Engineer: The surface this nanobody covers is a patch of loops, with the edge of a helix and a strand, on a thiol-disulfide isomerase or thioredoxin from Natronoarchaeaceae.

The target sequence is: MTVTLKDFYADWCGPCKTQDPILEEIEEEWEDRFDLEKVNVDEQQDIANEYQVRSLPTLIVENEDGIVERFVGVTQREDIEDALESAGA

The starting nanobody is: QVQLQESGGGLVQAGGSLRLSCAASGNDFQSLRDGWYRQAPGKEREFVAAIYLGGNTNYADSVKGRFTISRDNAKNTVYLQMNSLKPEDTAVYYCASSLDTYWGQGTQVTVSS

Backbone model:
Amino acid sequence: MTVTLKDFYADWCGPCKTQDPILEEIEEEWEDRFDLEKVNVDEQQDIANEYQVRSLPTLIVENEDGIVERFVGVTQREDIEDALESAGA
Amino acid sequence: QVQLQESGGGLVQAGGSLRLSCAASGNDFQSLRDGWYRQAPGKEREFVAAIYLGGNTNYADSVKGRFTISRDNAKNTVYLQMNSLKPEDTAVYYCASSLDTYWGQGTQVTVSS
């Protein structure tokens, strides 16, 4: 399964800055087990609209079958890792 | 899992002022748009004011120049400063967050003659 974690953010989003180091730690430990896609909602409005993003950060874990999990707001490492495993990473 | 709680409503004489607050709790997040709505007895809920992520604001014509929406991102709280209140402003005021996804329970504002 190709597993993607989409991180919807904006440059001036305070909670997004809290989320960033958590994602960096996961990416370092999980390496090539999933793809991290950072989506700036000010630059990629079409993608943000497609996923119906209404607040930031929004994390979406998806695989070839579709969306596995959606998180709104700062999300802790354990919850993200559980979703990645559920998606097949 | 976002919960909104309004406060600051009450009884005030015409010409007076009130400041409403809407505090959000739950995961730490920043809304793309917050707003205030109101509903008077026997009428439909109507838009009052909105504030967007970048700070831009929008107001209903009936409140322009009298009401000011603002946001304190550190407290995750949205405010509505209401000046020069009129009896027709009497309503239950609701805050909404994240493009009207989450709603508070409302706070009563009563403006007497």

How do they meet?

Analyst: All structures and binding changes here are a model's predictions, not observations. Numbering is sequential along each chain, not an antibody scheme.

In CDR1, N27 hydrogen-bonds to the backbone of target V72, and F29 rests on target S55. D28, Q30 and L32 form backbone-to-backbone hydrogen bonds with target V74, L56 and R54, respectively. L53 in CDR2 touches target L56, while S98, L99 and T101 in CDR3 gather at target R54.

Engineer: What does F29P do to that starting design?

Analyst: The predicted effect is negative. The phenylalanine lies against target S55, but with proline the model finds no reliable placement for the binder. Losing a large ring and restricting the backbone may both matter. The start remains the working design.

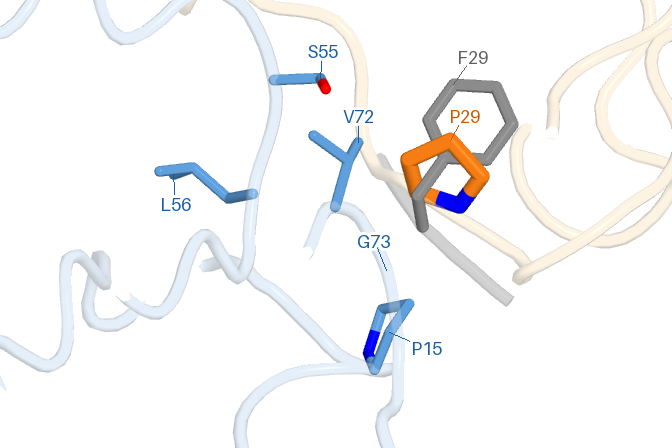
F29P beside target S55, L56 and V72, with the old side chain gray, the new one orange and target residues blue. The close-ups each come from a single predicted structure, whose polar contacts are dashed; a bond that most other predictions lack is treated as absent in the text.

Engineer: And L53R instead?

Analyst: Predicted affinity decreases. A hydrophobic contact between this CDR2 leucine and target L56 is exchanged for a long, charged side chain, which may suit that spot less well. The binding mode becomes uncertain, and the change is dropped.

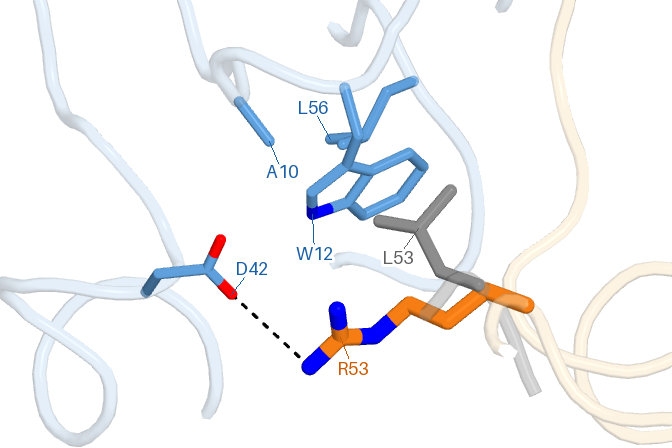
L53R with target W12, D42 and L56.

Engineer: What about F29P/Q30V/L53R together?

Analyst: Predicted binding is greatly improved, and this becomes the working design. P29 touches target V72 as well as S55. V30 keeps the glutamine's contact with target P15 and its backbone bond to L56, and adds W12. R53 leaves target L56 for W12, which binder L32 now reaches too. D28 still bonds to the backbone of target V74, though no longer backbone to backbone.

Gathering around the tryptophan's broad ring plausibly helps. Two of these changes are unfavorable singly, so context matters, but Q30V is not tested alone and cannot take sole credit.

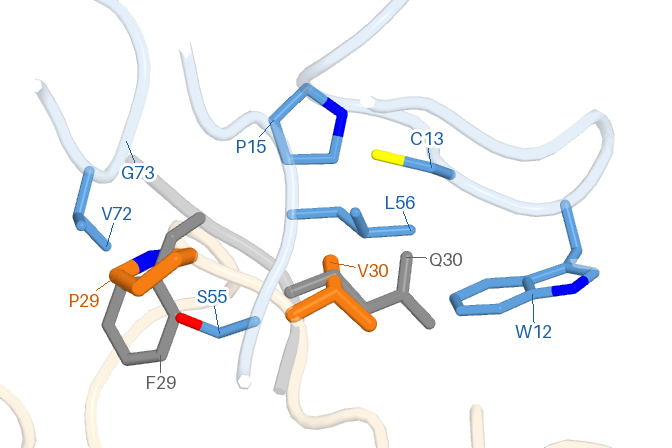
Q30V and F29P among target W12, P15, S55, L56 and V72.

Engineer: From there, how does L32I fare?

Analyst: It is superior by the score and is carried forward. Isoleucine retains the contacts with target V53, R54 and L56 and the backbone bond to R54, while trading W12 for S55. Branching closer to the backbone may fit this stretch of target loop better.

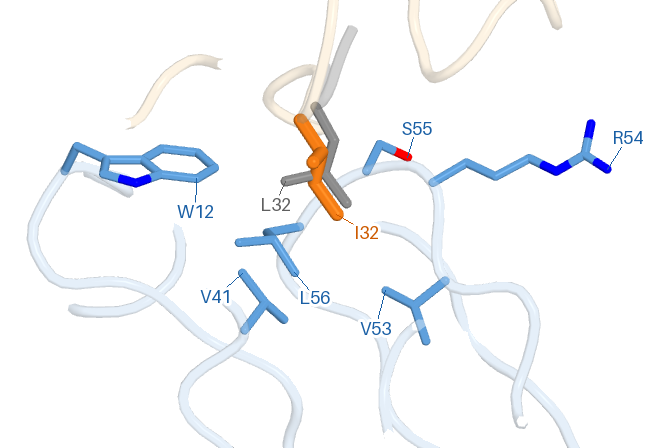
L32I with target W12, V53, R54, S55 and L56.

Engineer: Does N58D make a difference?

Analyst: Predicted binding is essentially unchanged. Neither residue at this CDR2 position makes lasting contact with the target, so the new charge seems to have little to act on. N58 stays.

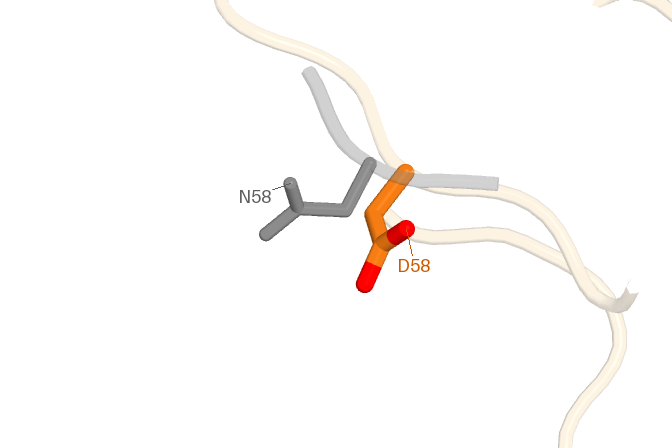
N58D, with no target residue near enough to be drawn.

Engineer: Suppose the step is V30M/R53W/S98Y.

Analyst: Predicted affinity decreases sharply, so it is set aside. In the working design, V30 sits against target W12 and P15, R53 against W12, and S98 against R54. The variant has no dependable pose. Added bulk could crowd these sites, but the three effects cannot be separated.

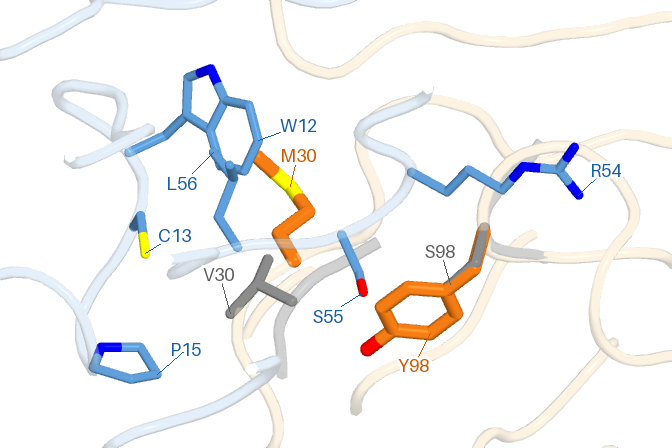
V30M and S98Y laid onto the earlier design's pose, near target W12, P15, R54 and S55.

Engineer: What happens with S31G?

Analyst: It is predicted to impair binding. Serine and glycine both only graze target W12, R54 and S55, but the neighboring binder I32 loses its contact with S55. Glycine's flexibility may loosen CDR1, and the serine is kept.

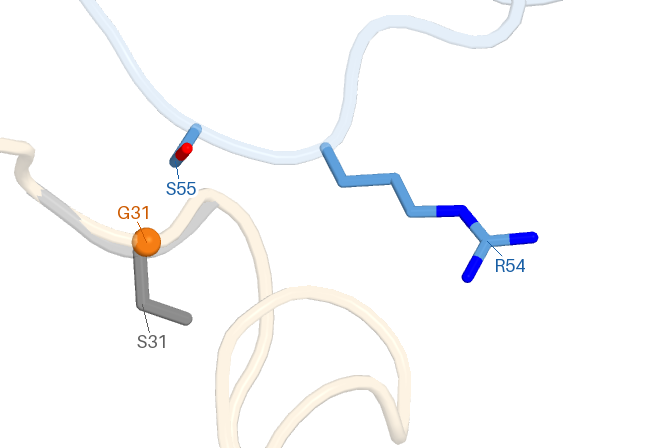
S31G next to target R54 and S55.

Engineer: And P29T?

Analyst: The predicted effect is strongly negative. Proline lies against target S55 and V72, whereas the threonine variant cannot be placed with confidence. In this version of CDR1, the ring may hold a useful backbone shape. P29 stays.

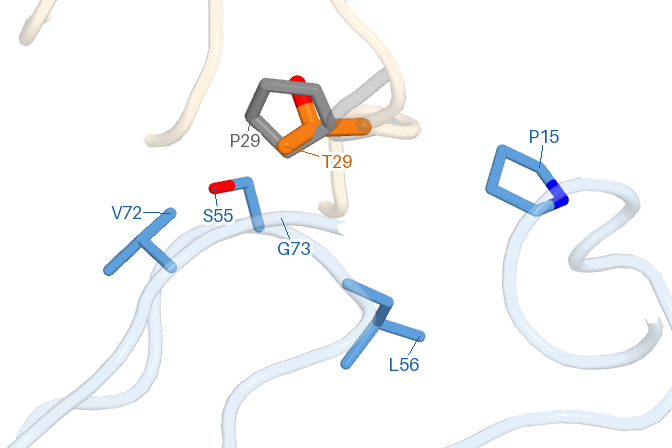
P29T with target P15, S55, L56 and V72.

Engineer: How about D28F/V30F/I32L?

Analyst: That is far inferior by the score and is discarded. It alters three residues that hydrogen-bond to the target's backbone, including D28, which lies along target P15, G73 and V74. No convincing pose emerges. Leucine at 32 is workable earlier, which suggests the phenylalanines are the larger problem, though neither is isolated.

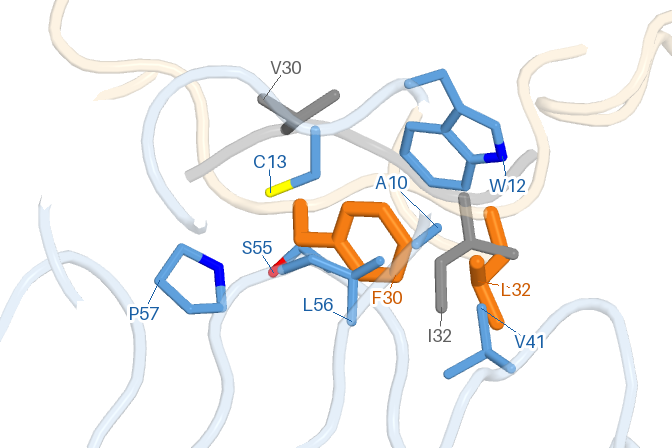
I32L and V30F laid onto the earlier design's pose, near target W12, V41, S55 and L56.

Engineer: What does S98V give?

Analyst: Predicted binding is greatly reduced. Valine keeps this CDR3 position's contact with target R54 and even adds S55, so the contacts do not explain the loss. A small polar group may suit the site better than a branched hydrophobic one. The serine remains.

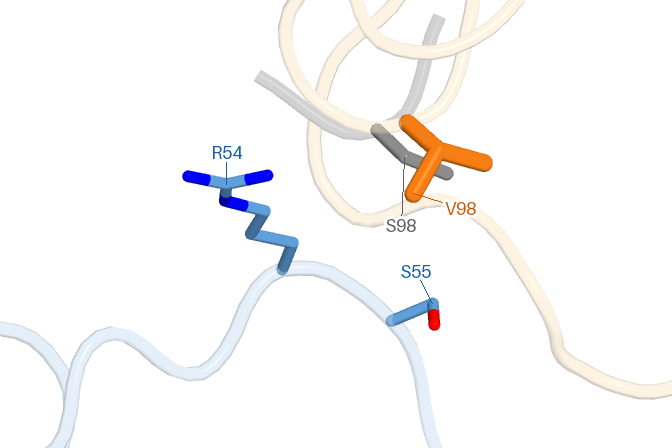
S98V beside target R54 and S55.

Engineer: Take D28T/V30I/S31K.

Analyst: Predicted affinity falls steeply, and the working design stands. The step removes the aspartate beside target V74, enlarges the valine against target W12 and P15, and puts a positive charge near target R54. Any of these might account for the lack of a settled pose.

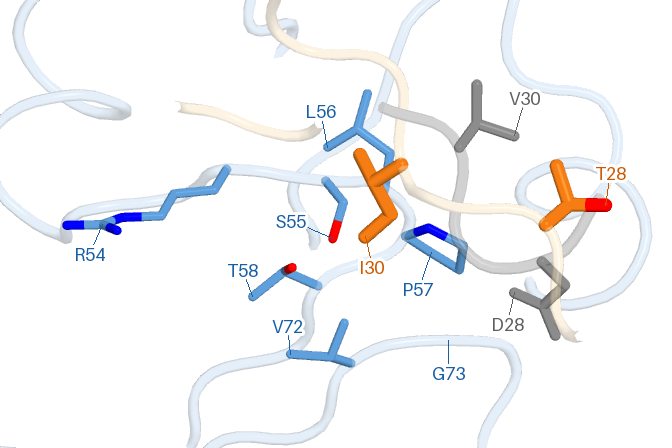
D28T and V30I laid onto the earlier design's pose, near target R54, S55, L56, V72 and G73.

Engineer: What about S31Y by itself?

Analyst: It is predicted to impair binding severely and is not kept. Serine only brushes target W12, R54 and S55, and with tyrosine the binder's placement is unclear. Since glycine is also unfavorable, the position may need a side chain yet have little room for a ring.

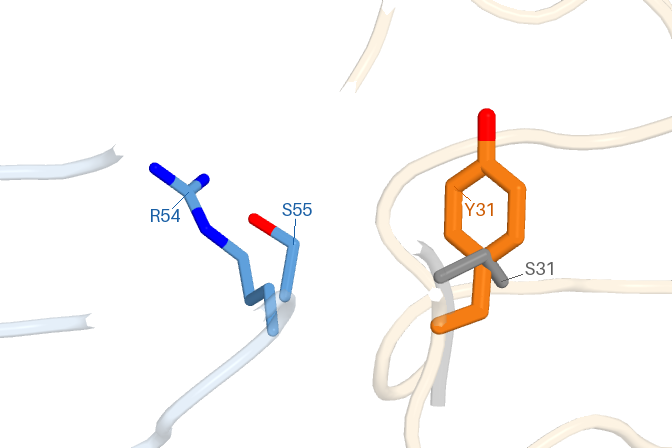
S31Y near target R54 and S55.

Engineer: And N27Y/G54Y/L99D, across all three CDRs?

Analyst: The predicted effect is heavily negative, so none is adopted. By now binder N27 only skims target P15, binder G54 skims target W12 and D42, and L99 leans on target R54. An aspartate might seem a natural partner for that arginine, but no trustworthy pose shows such a pairing, and the blame cannot be divided.

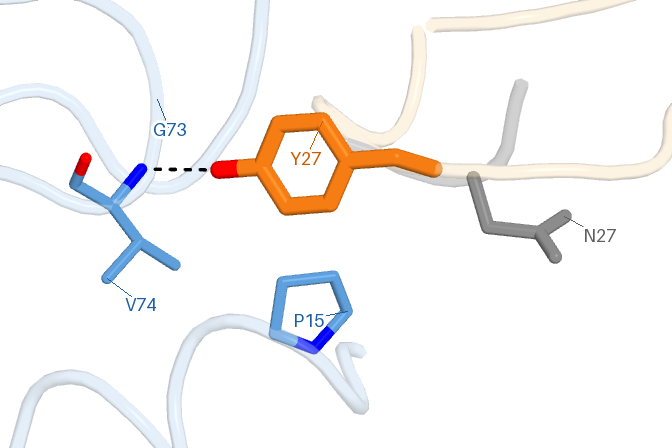
N27Y with target P15, G73 and V74.

Engineer: How does G54S compare?

Analyst: Predicted binding stays about level. Like glycine, serine makes only glancing contact with target W12 and D42. This edge of CDR2 appears to tolerate a small side chain without benefit, and glycine is retained.

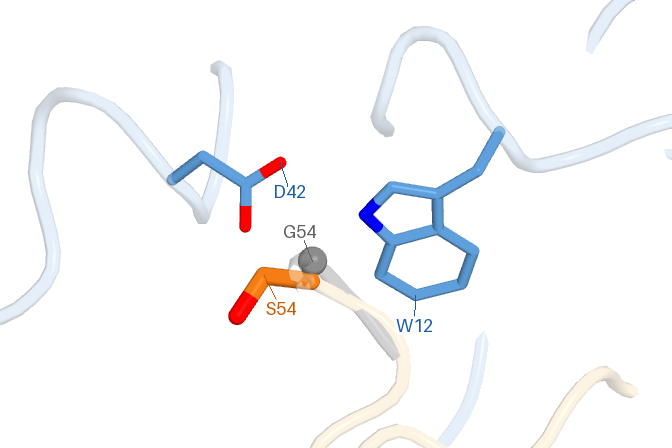
G54S near target W12 and D42.

Engineer: What is the effect of N27L?

Analyst: Predicted affinity decreases markedly, so N27 stays. The asparagine hardly reaches target P15, yet the leucine variant has no well-defined pose. Direct contacts do not account for this; asparagine may help shape the start of CDR1.

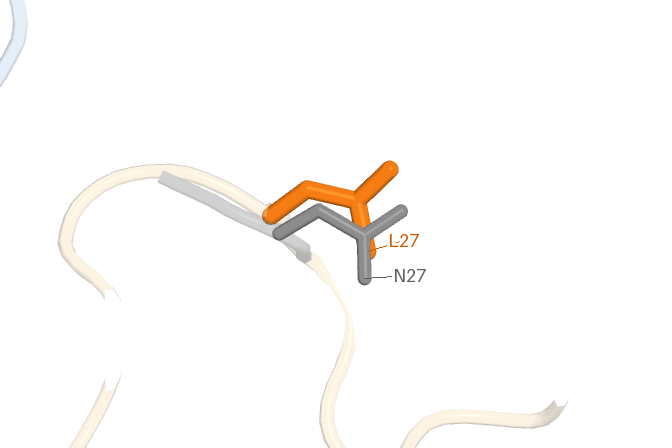
N27L, with no target residue within drawing range.

Engineer: Consider V30G/R53P/G54E.

Analyst: It is much inferior by the score and goes no further. Both V30 and R53 lose the side chains that meet target W12, and a glutamate arrives near the acidic target D42. Lost packing, charge repulsion or a distorted CDR2 could each contribute, but the pose is too uncertain to tell.

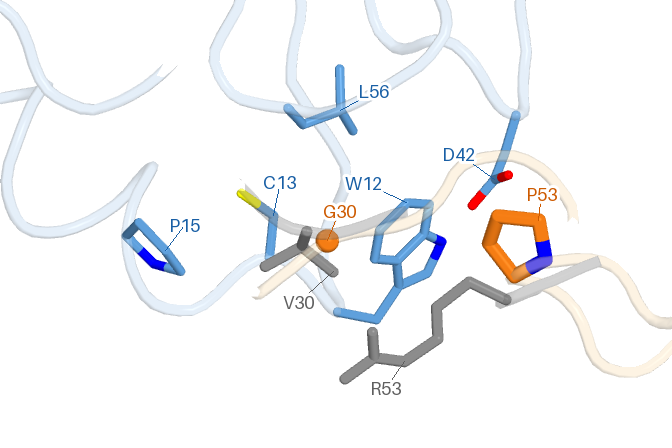
V30G and R53P laid onto the earlier design's pose, near target W12, P15, D42 and L56.

Engineer: And D28E/V30P/S31Y?

Analyst: Predicted binding is sharply reduced, with no reliable pose, and the step is rejected. S31Y already does that alone. In addition, glutamate lengthens the side chain beside target V74, and proline lacks a backbone NH, which could disrupt position 30's bond to target L56. Their separate costs are unknown.

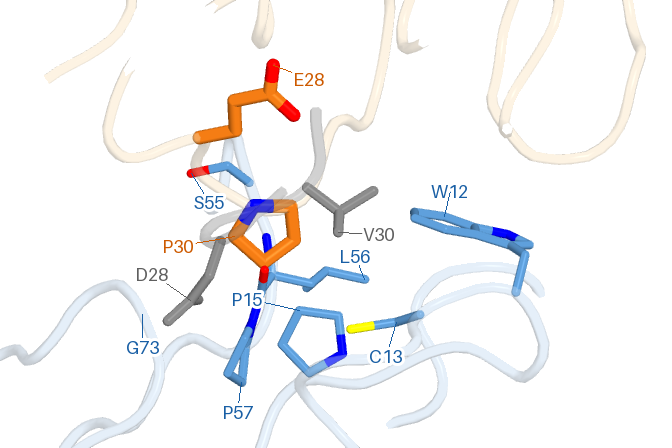
D28E and V30P laid onto the earlier design's pose, near target W12, P15, L56 and G73.

Engineer: What comes of L99F?

Analyst: Predicted affinity increases, and F99 joins the working design. Like leucine, it rests on target R54, but an aromatic face can interact favorably with arginine's flat, charged end. Nearby, binder D100 gains a salt bridge to R54 while T101 loses its hydrogen bond to it. The ring and the new charge pair may both contribute.

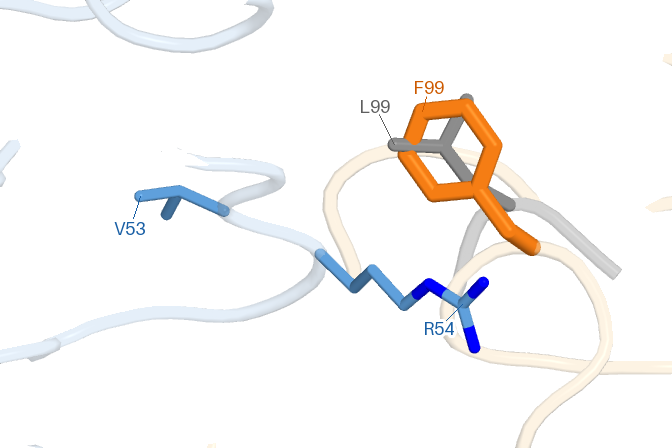
L99F beside target V53 and R54.

Engineer: And V30N?

Analyst: The predicted effect is strongly negative, so valine stays. Asparagine preserves the contacts with target W12 and P15 and the backbone bond to L56. Binder I32 even gains target W12, and T101 regains its bond to R54. However, D28 loses its contacts with target P15 and G73 and its bond to V74. A polar amide between two rings may fit poorly and unseat that end of CDR1.

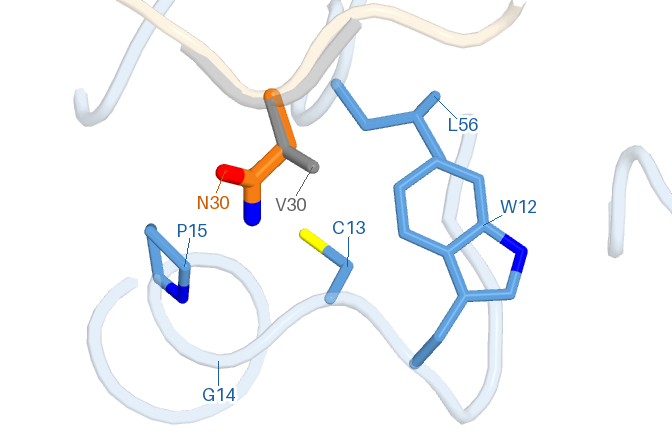
V30N among target W12, C13, P15 and L56.

Engineer: Which design comes out best overall?

Analyst: The one carrying F29P/Q30V/L32I/L53R/L99F. Its predicted binding is greatly improved over the start, and its interface is modelled with confidence.

Its sequence is: QVQLQESGGGLVQAGGSLRLSCAASGNDPVSIRDGWYRQAPGKEREFVAAIYRGGNTNYADSVKGRFTISRDNAKNTVYLQMNSLKPEDTAVYYCASSFDTYWGQGTQVTVSS

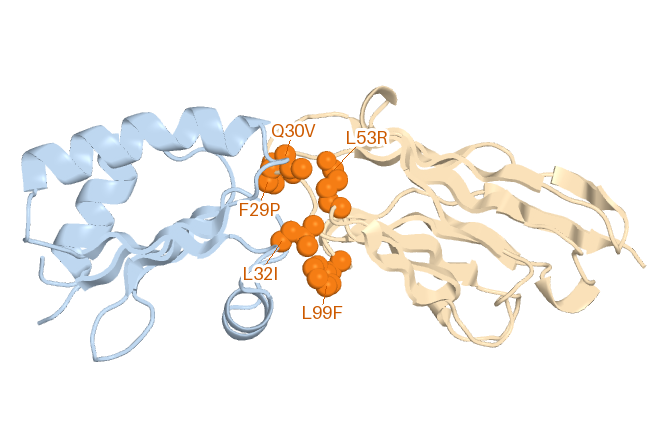
The whole final complex, with the target pale blue, the binder pale orange and side chains that differ from the start as orange spheres.

Engineer: So what does this target want from a binder?

Analyst: The predictions favor a CDR1 that hydrogen-bonds to the target's backbone, with D28 at target V74, V30 at L56 and I32 at R54. They favor compact hydrophobic side chains along it: P29 against target S55 and V72, V30 against W12 and P15, and I32 along V53 to L56. R53 adds cover on target W12, though both it and P29 are favorable only in the combination with V30. Around target R54, the preference is for a small S98, an aromatic F99 and an acidic D100.

The changes to avoid in the binder are leucine at 27, threonine at 29, asparagine at 30, glycine or tyrosine at 31, and valine at 98. Combinations that add bulk to CDR1 also fare badly, while modest changes at 54 and 58 make little predicted difference.